# Side-chain substitutions in a minibinder against UvsY

The target was UvsY, with this sequence: MTFDELQELADKDLKLNDTELDIESLKTPALHNKYCKFHNQYVNLLKKAEQDRDIMIRDKWEYYTGKADPQVYRENPFNLKILKPDVDKYLKSDKDLIKLEQKVTYIESTVNYLDKTIRLIANRSFQIKNAIEWRKFTSGVI

The starting design was an 81-residue minibinder: SKELLREIEEAQELIFKIVKLNIKLFNEGDDDNFIIGSKAWQIVQAYHEALVSGEESPETVAEYKARFDEAKAAIEEIESQ

Structure prediction before any mutation:
Amino acid sequence: MTFDELQELADKDLKLNDTELDIESLKTPALHNKYCKFHNQYVNLLKKAEQDRDIMIRDKWEYYTGKADPQVYRENPFNLKILKPDVDKYLKSDKDLIKLEQKVTYIESTVNYLDKTIRLIANRSFQIKNAIEWRKFTSGVI
Amino acid sequence: SKELLREIEEAQELIFKIVKLNIKLFNEGDDDNFIIGSKAWQIVQAYHEALVSGEESPETVAEYKARFDEAKAAIEEIESQ
């Protein structure tokens, strides 16, 4: 069975009709494709968010060690002398980093869910195919 | 049955709606609404899984439904902005 045979059904995100059982069994490839599309989009979003986090970590490290541009300190004064062993304490408590870490965590959780759901749909398609073949075998095809 | 299938389809449509919305909110830098949308998405996904599994008690499903309705309202509020 190929997804190309179901392409028309996939494009419509099919309206399920309870009286058309064969069409219901074919709707799984369309749903799988939709989840794969969003999974790909979220994987790219995760990479972007992780890059933003890495950039912010460096910018904040420069800020807390006194190495940021002078304009940064004019906009956000910070006059404390932070010893290098203590910088991590300031990074871990930085409100901007905390918010960005939270965004990364939510995106990663959604990626994991979409991956899990894609696998469940693929397994269900295999189980439906087996049930159809067993039904054909048992329904008097000798 | 038919009522259950309708609820499953509604929750699934909202899952996809929120995923699309959260991509937009992230790209716009709307962090506060992105976090609200992400929490709402988890609530909607939990309700959908409870309905599909059929393994939860009626009381548990009713609790998930209440949270689902709140999540749906939160998404509608974001969209109205």

The site lay on a helical face of the target. The binder's first helix ran along target residues from Leu31 to Ala49, including the aromatic Tyr35, Phe38 and Tyr42. Its second helix covered target residues from Lys99 to Lys116, where lysines mixed with Tyr106, Ile107 and Tyr113.

All structures and outcomes here were predicted by computation, and none was measured. Each trial made one substitution in the working design, meaning the best design up to that point.

## The first helix at target Leu45 and Phe38

Trial 1 changed binder Phe26 to Ala. The phenyl ring had rested against target Leu45, Lys48, Ala49, Lys103 and Ile107, spanning both stretches of the site. Predicted binding was reduced. The variant could not be placed reliably on the target, but a methyl group probably left much of this nonpolar pocket empty.

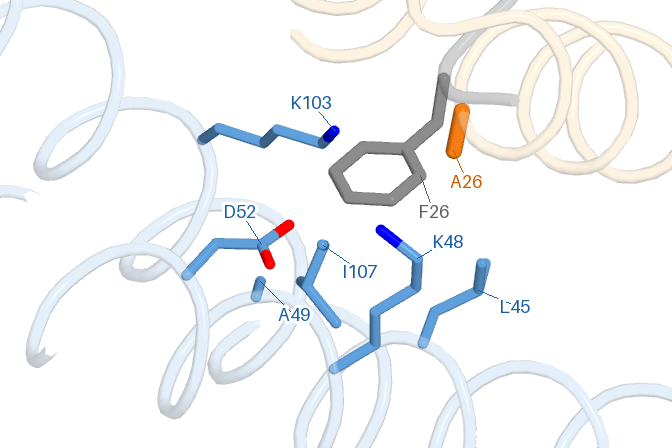
Binder Phe26 to Ala, with the old side chain in gray, the new one in orange and target residues, including Leu45, Lys103 and Ile107, in blue. Throughout, dashed lines are the polar contacts of just the one model drawn; the discussion ignores those that don't recur across predictions.

In trial 2, binder Lys20, which lay against target Phe38, became Ser. The modelled interaction got stronger, and Ser20 entered the working design. Serine only grazed Phe38, so added contact did not explain the gain. A short side chain may have avoided the cost of confining a long, charged one beside the ring.

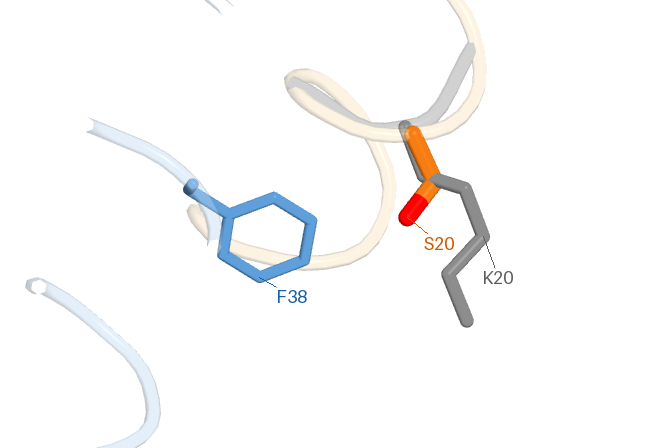
Binder Lys20 to Ser, beside target Phe38.

Trial 3 changed binder Phe26 to His, offering a different ring to the pocket around target Leu45 and Ile107. The predicted loss was large, and no dependable binding arrangement emerged. Histidine is smaller and more polar than phenylalanine, and burying its nitrogens among hydrocarbon groups was probably costly.

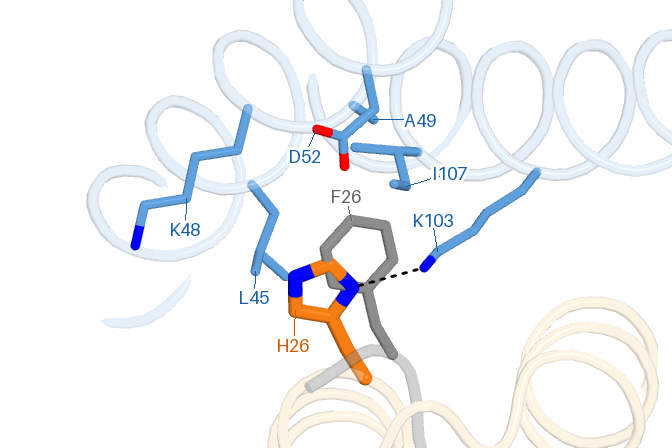
Binder Phe26 to His, among target Leu45, Lys48, Ala49, Lys103 and Ile107.

## Both helices, around target Tyr106 and Phe38

Trial 4 changed binder Lys39, which leaned on target Tyr106, to Arg. Predicted binding was essentially unchanged, so lysine stayed. Arginine kept the contact and added a hydrogen bond to Tyr106. Such a bond may bring little net benefit when it replaces bonds that both partners could make with water.

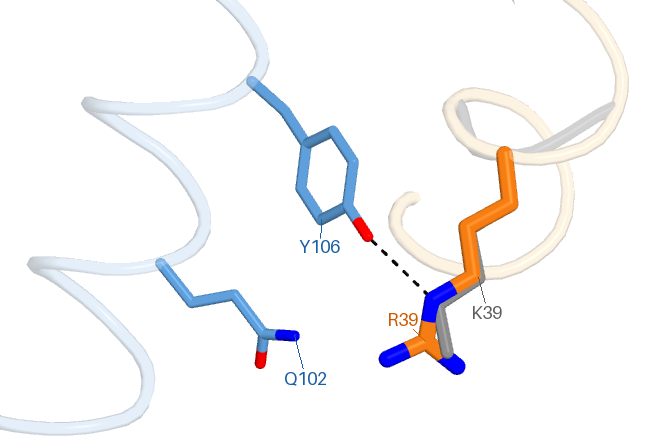
Binder Lys39 to Arg near target Gln102 and Tyr106, with the old binder superimposed on the new pose.

Binder Phe16 sat among target Leu31, Lys34, Tyr35 and Phe38, and trial 5 changed it to Trp. The modelled interaction got much weaker. Tryptophan touched the same residues, but binder Gln12 lost contact with target Leu31, and binder Asp31 with target Lys99. The larger ring may have disturbed the seating of both helices.

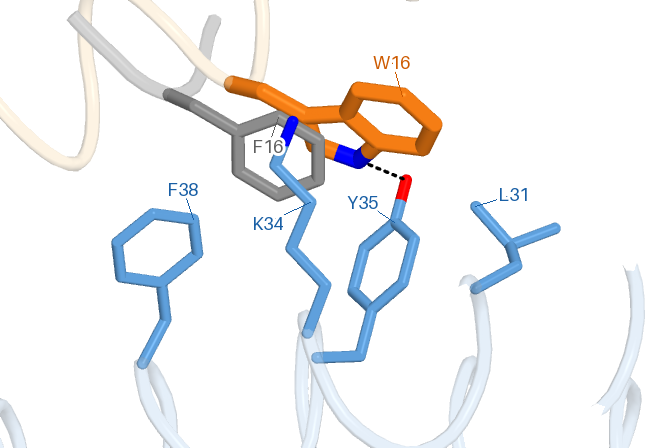
Binder Phe16 to Trp, among target Leu31, Lys34, Tyr35 and Phe38.

Trial 6 changed binder Ile35, which contacted target Gln102, to Thr. The predicted effect was negative. The binder shifted on the target, and threonine made only a glancing contact with target Tyr106. Threonine branches near the backbone as isoleucine does, but it is shorter and carries a hydroxyl, so it probably supplied too little nonpolar surface.

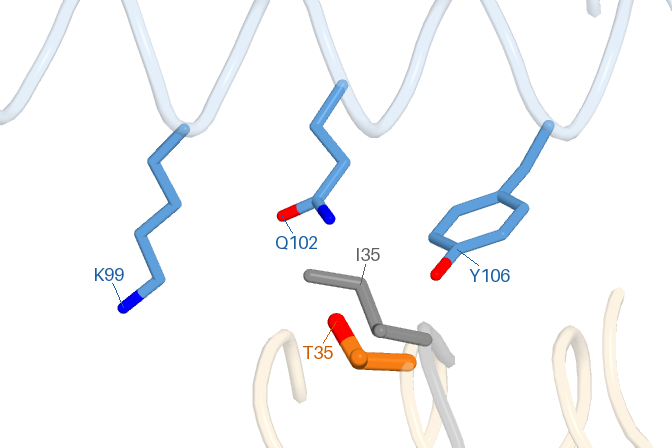
Binder Ile35 to Thr, near target Lys99, Gln102 and Tyr106.

In trial 7, binder Phe34 became Tyr, adding a hydroxyl to a ring that lay against target Lys103 and Ile107. This variant was expected to be a far weaker binder. Its position on the target was uncertain. One plausible reading is that the ring tip had neither room nor a hydrogen-bond partner for the hydroxyl.

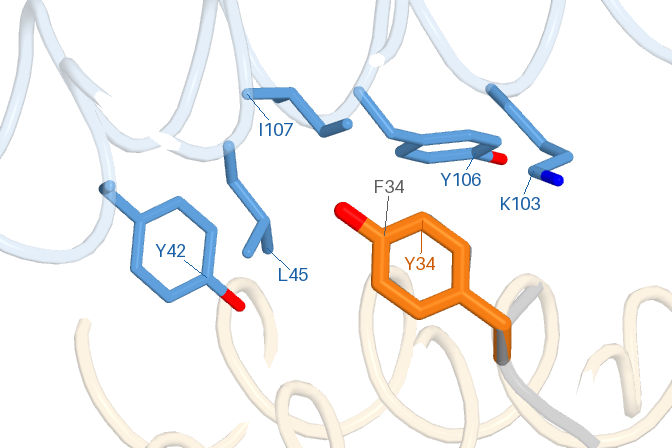
Binder Phe34 to Tyr, superimposed on the earlier design's pose, with target Tyr42, Leu45, Lys103, Tyr106 and Ile107.

Trial 8 changed binder Ile35 to Gln at the contact with target Gln102. Predicted binding was greatly reduced, and the complex could not be modelled with confidence. Although two glutamines can hydrogen-bond, a flexible polar chain was apparently a poor replacement for compact hydrocarbon.

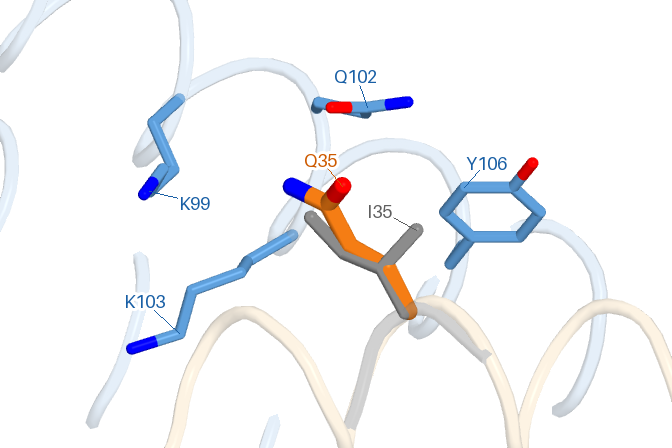
Binder Ile35 to Gln, superimposed on the earlier design's pose, with target Lys99, Gln102, Lys103 and Tyr106.

Trial 9 changed binder Phe26 to Trp, within the pocket formed by target Leu45, Lys48, Ala49, Lys103 and Ile107. The result was a predicted loss. Tryptophan kept most of those contacts but not the one with Lys48, while binder Ile35 gained a contact with target Lys99. The pocket seemed to admit the larger ring with a poorer fit.

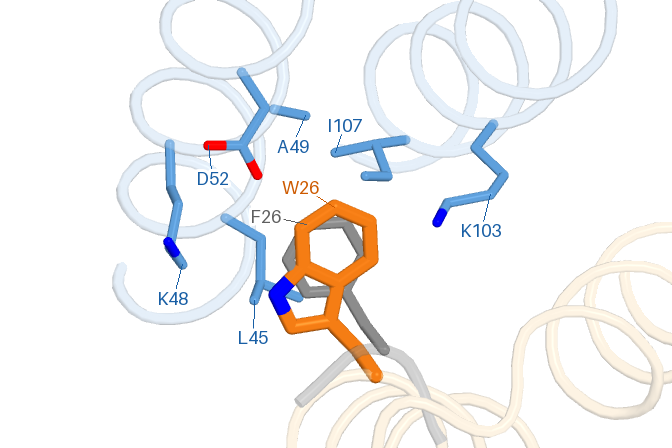
Binder Phe26 to Trp, among target Leu45, Lys48, Ala49, Lys103 and Ile107.

In trial 10, binder Ile35, the neighbor of target Gln102, became Lys. The modelled interaction weakened sharply, and there was no trustworthy structure to inspect. Besides removing a branched nonpolar group, the substitution would have put a positive charge near target Lys99 and Lys103, where repulsion may have added to the cost.

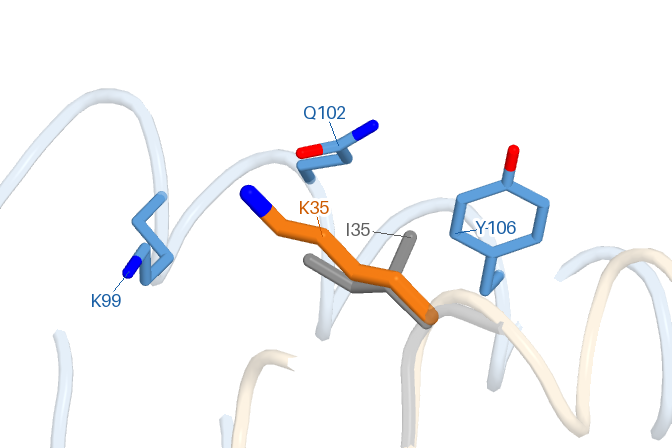
Binder Ile35 to Lys, superimposed on the earlier design's pose, with target Lys99, Gln102 and Tyr106.

Trial 11 changed binder Ser20, in light contact with target Phe38, to Phe. The predicted effect was strongly negative. The two rings did not pair up, and the new one found no consistent contact with the target. Together with the lysine comparison, this suggested that position 20 was better served by a small side chain.

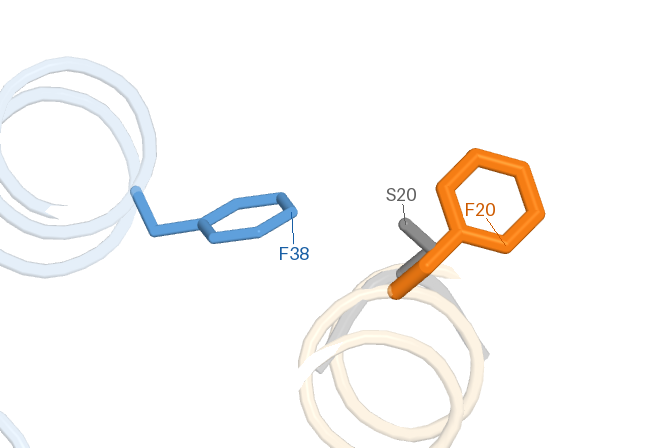
Binder Ser20 to Phe, beside target Phe38.

## The second helix, from target Lys99 to Tyr113

Trial 12 changed binder Ile35 to Ala, shortening the side chain that met target Gln102. A large predicted loss followed. The binder moved, and alanine merely brushed target Tyr106. Binder Trp41 gained a contact with target Leu114, but binder Asp31 no longer nestled against target Lys99 and Lys103. Isoleucine's branched bulk probably helped seat this end of the helix, which would also explain why threonine was the least damaging replacement.

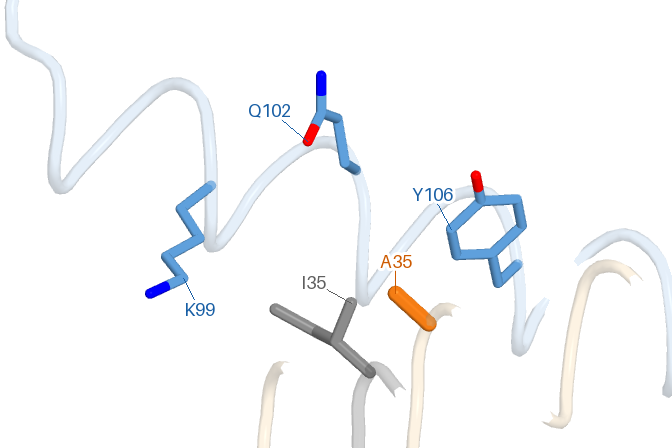
Binder Ile35 to Ala, near target Lys99, Gln102 and Tyr106.

Binder Asp32 formed a salt bridge with target Lys99, and trial 13 changed it to Ile. Predicted binding fell steeply, and the binder's placement became uncertain. Isoleucine cannot pair with a charge, so the likely cause was the removal of an acidic partner for this lysine-rich patch.

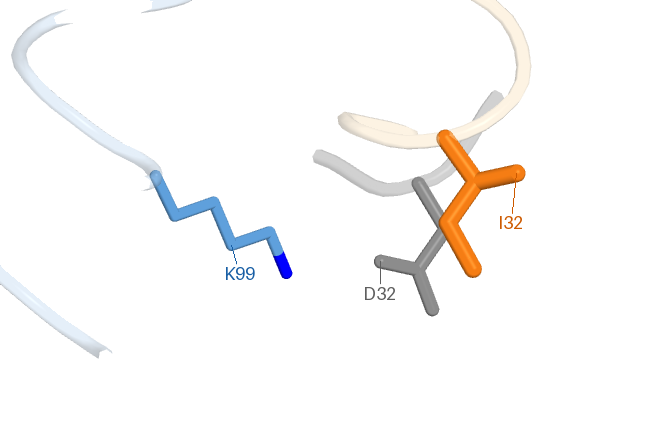
Binder Asp32 to Ile, beside target Lys99.

Trial 14 changed binder Lys39, still resting on target Tyr106, to Gln. The predicted effect was about neutral, and the working design kept lysine. Glutamine lay against Tyr106 and hydrogen-bonded to it. Elsewhere, binder Ile35 picked up target Lys99, while binder Gln12 lost target Leu31. Since lysine, arginine and glutamine fared alike, positive charge seemed unimportant at position 39.

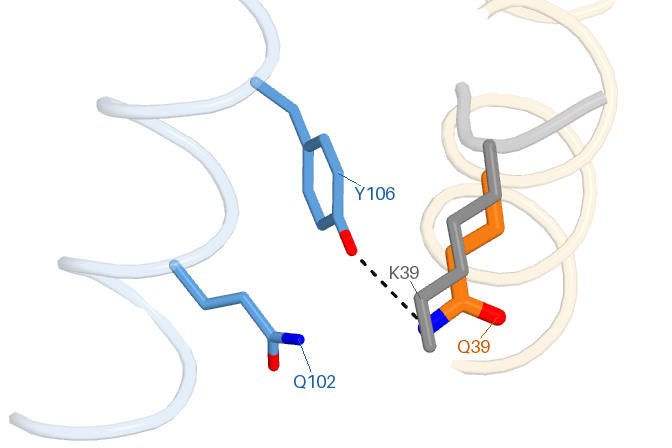
Binder Lys39 to Gln, near target Gln102 and Tyr106.

In trial 15, binder Gln45, which touched target Tyr113, became Ala. Predicted binding improved, and Ala45 joined Ser20 in the working design. Alanine still reached Tyr113. It favors helices and has no flexible side chain to immobilize, so it may have made that contact at a lower cost.

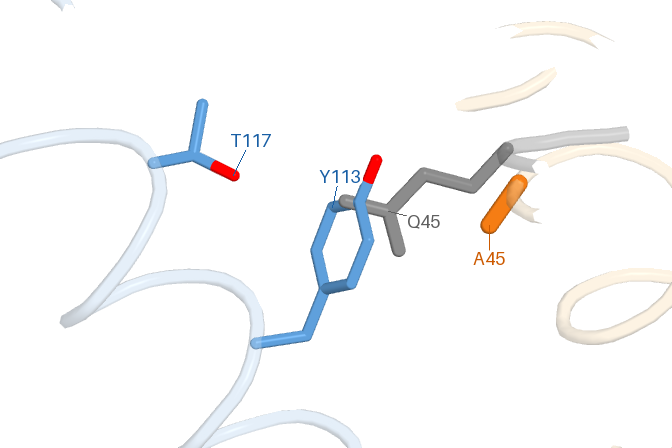
Binder Gln45 to Ala, near target Tyr113 and Thr117.

## The first helix at target Leu45 and Tyr42

Trial 16 changed binder Phe26 to His again, now alongside Ala45, in the pocket lined by target Leu45, Lys48, Ala49, Lys103 and Ile107. The modelled interaction was much weaker. This time the contacts could be read: histidine touched Leu45 and Lys103 and hydrogen-bonded to the latter, but lost Lys48, Ala49 and Ile107. Binder Asp31 also lost its contact with target Lys99. The new bond apparently could not repay the lost nonpolar packing.

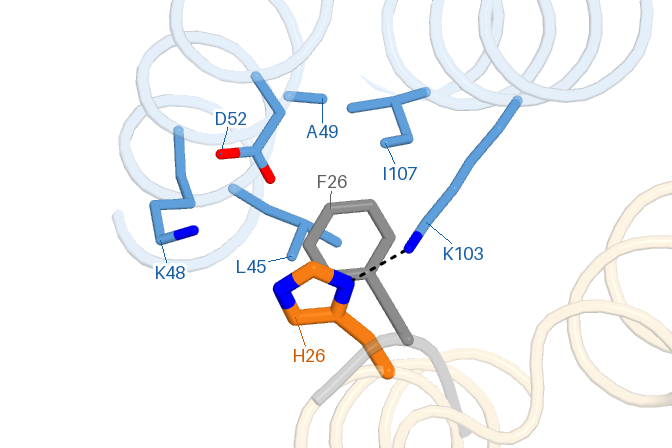
Binder Phe26 to His, with target Leu45, Lys48, Ala49, Lys103 and Ile107.

Trial 17 changed binder Val19, which sat against target Phe38 and Tyr42, to Leu. The variant was expected to be a stronger binder and became the working design. Leucine kept both contacts and added a hydrogen bond to Tyr42 involving the backbone, while binder Gln12 gained a contact with target Tyr35. Leucine's longer reach and greater preference for helices probably improved the fit against these rings.

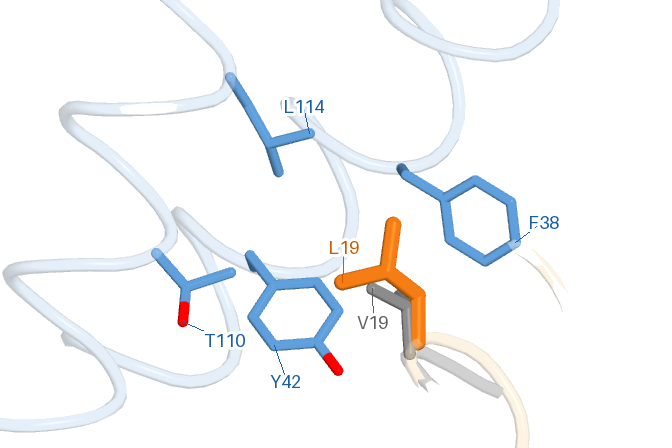
Binder Val19 to Leu, among target Phe38, Tyr42, Thr110 and Leu114.

## The interface as a whole

The best design combined Lys20 to Ser, Gln45 to Ala and Val19 to Leu, and its predicted binding was greatly improved over the start. Its interface was modelled with confidence.

Its sequence was: SKELLREIEEAQELIFKILSLNIKLFNEGDDDNFIIGSKAWQIVAAYHEALVSGEESPETVAEYKARFDEAKAAIEEIESQ

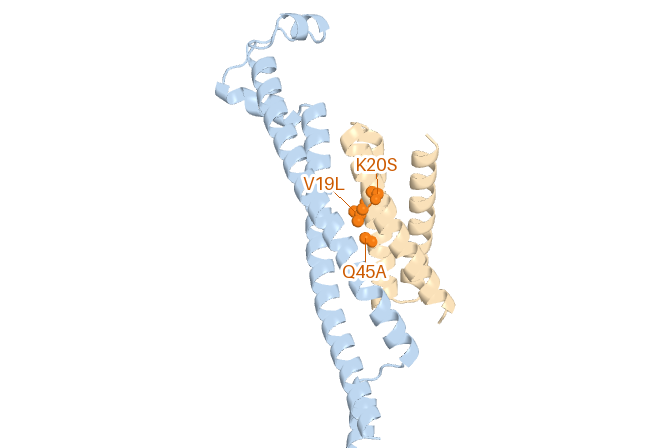
The final complex, with the target in pale blue, the binder in pale orange and the side chains that differ from the start as orange spheres.

The predictions favored a closely fitted nonpolar core, with phenylalanine at binder positions 16, 26 and 34. Every replacement tried at those positions brought a predicted loss: tryptophan at 16 or 26, histidine or alanine at 26, and tyrosine at 34. Leucine was preferred to valine at binder position 19, against target Phe38 and Tyr42.

Near target Lys99, Gln102 and Lys103, the predictions favored branched, nonpolar isoleucine at binder position 35 over small, polar or positive residues, and acidic aspartate at 32 over isoleucine. Further salt bridges joined binder Glu9, Asp31 and Glu49 to target Lys27, Lys103 and Lys116, respectively, although no trial tested them.

Small side chains were favored at binder positions 20 and 45, with serine beside target Phe38 and alanine against target Tyr113, while position 39 accepted each long polar residue tried. On these predictions, a binder for this site should preserve the shape of its nonpolar core, keep an acidic partner for target Lys99, and avoid bulk at position 20.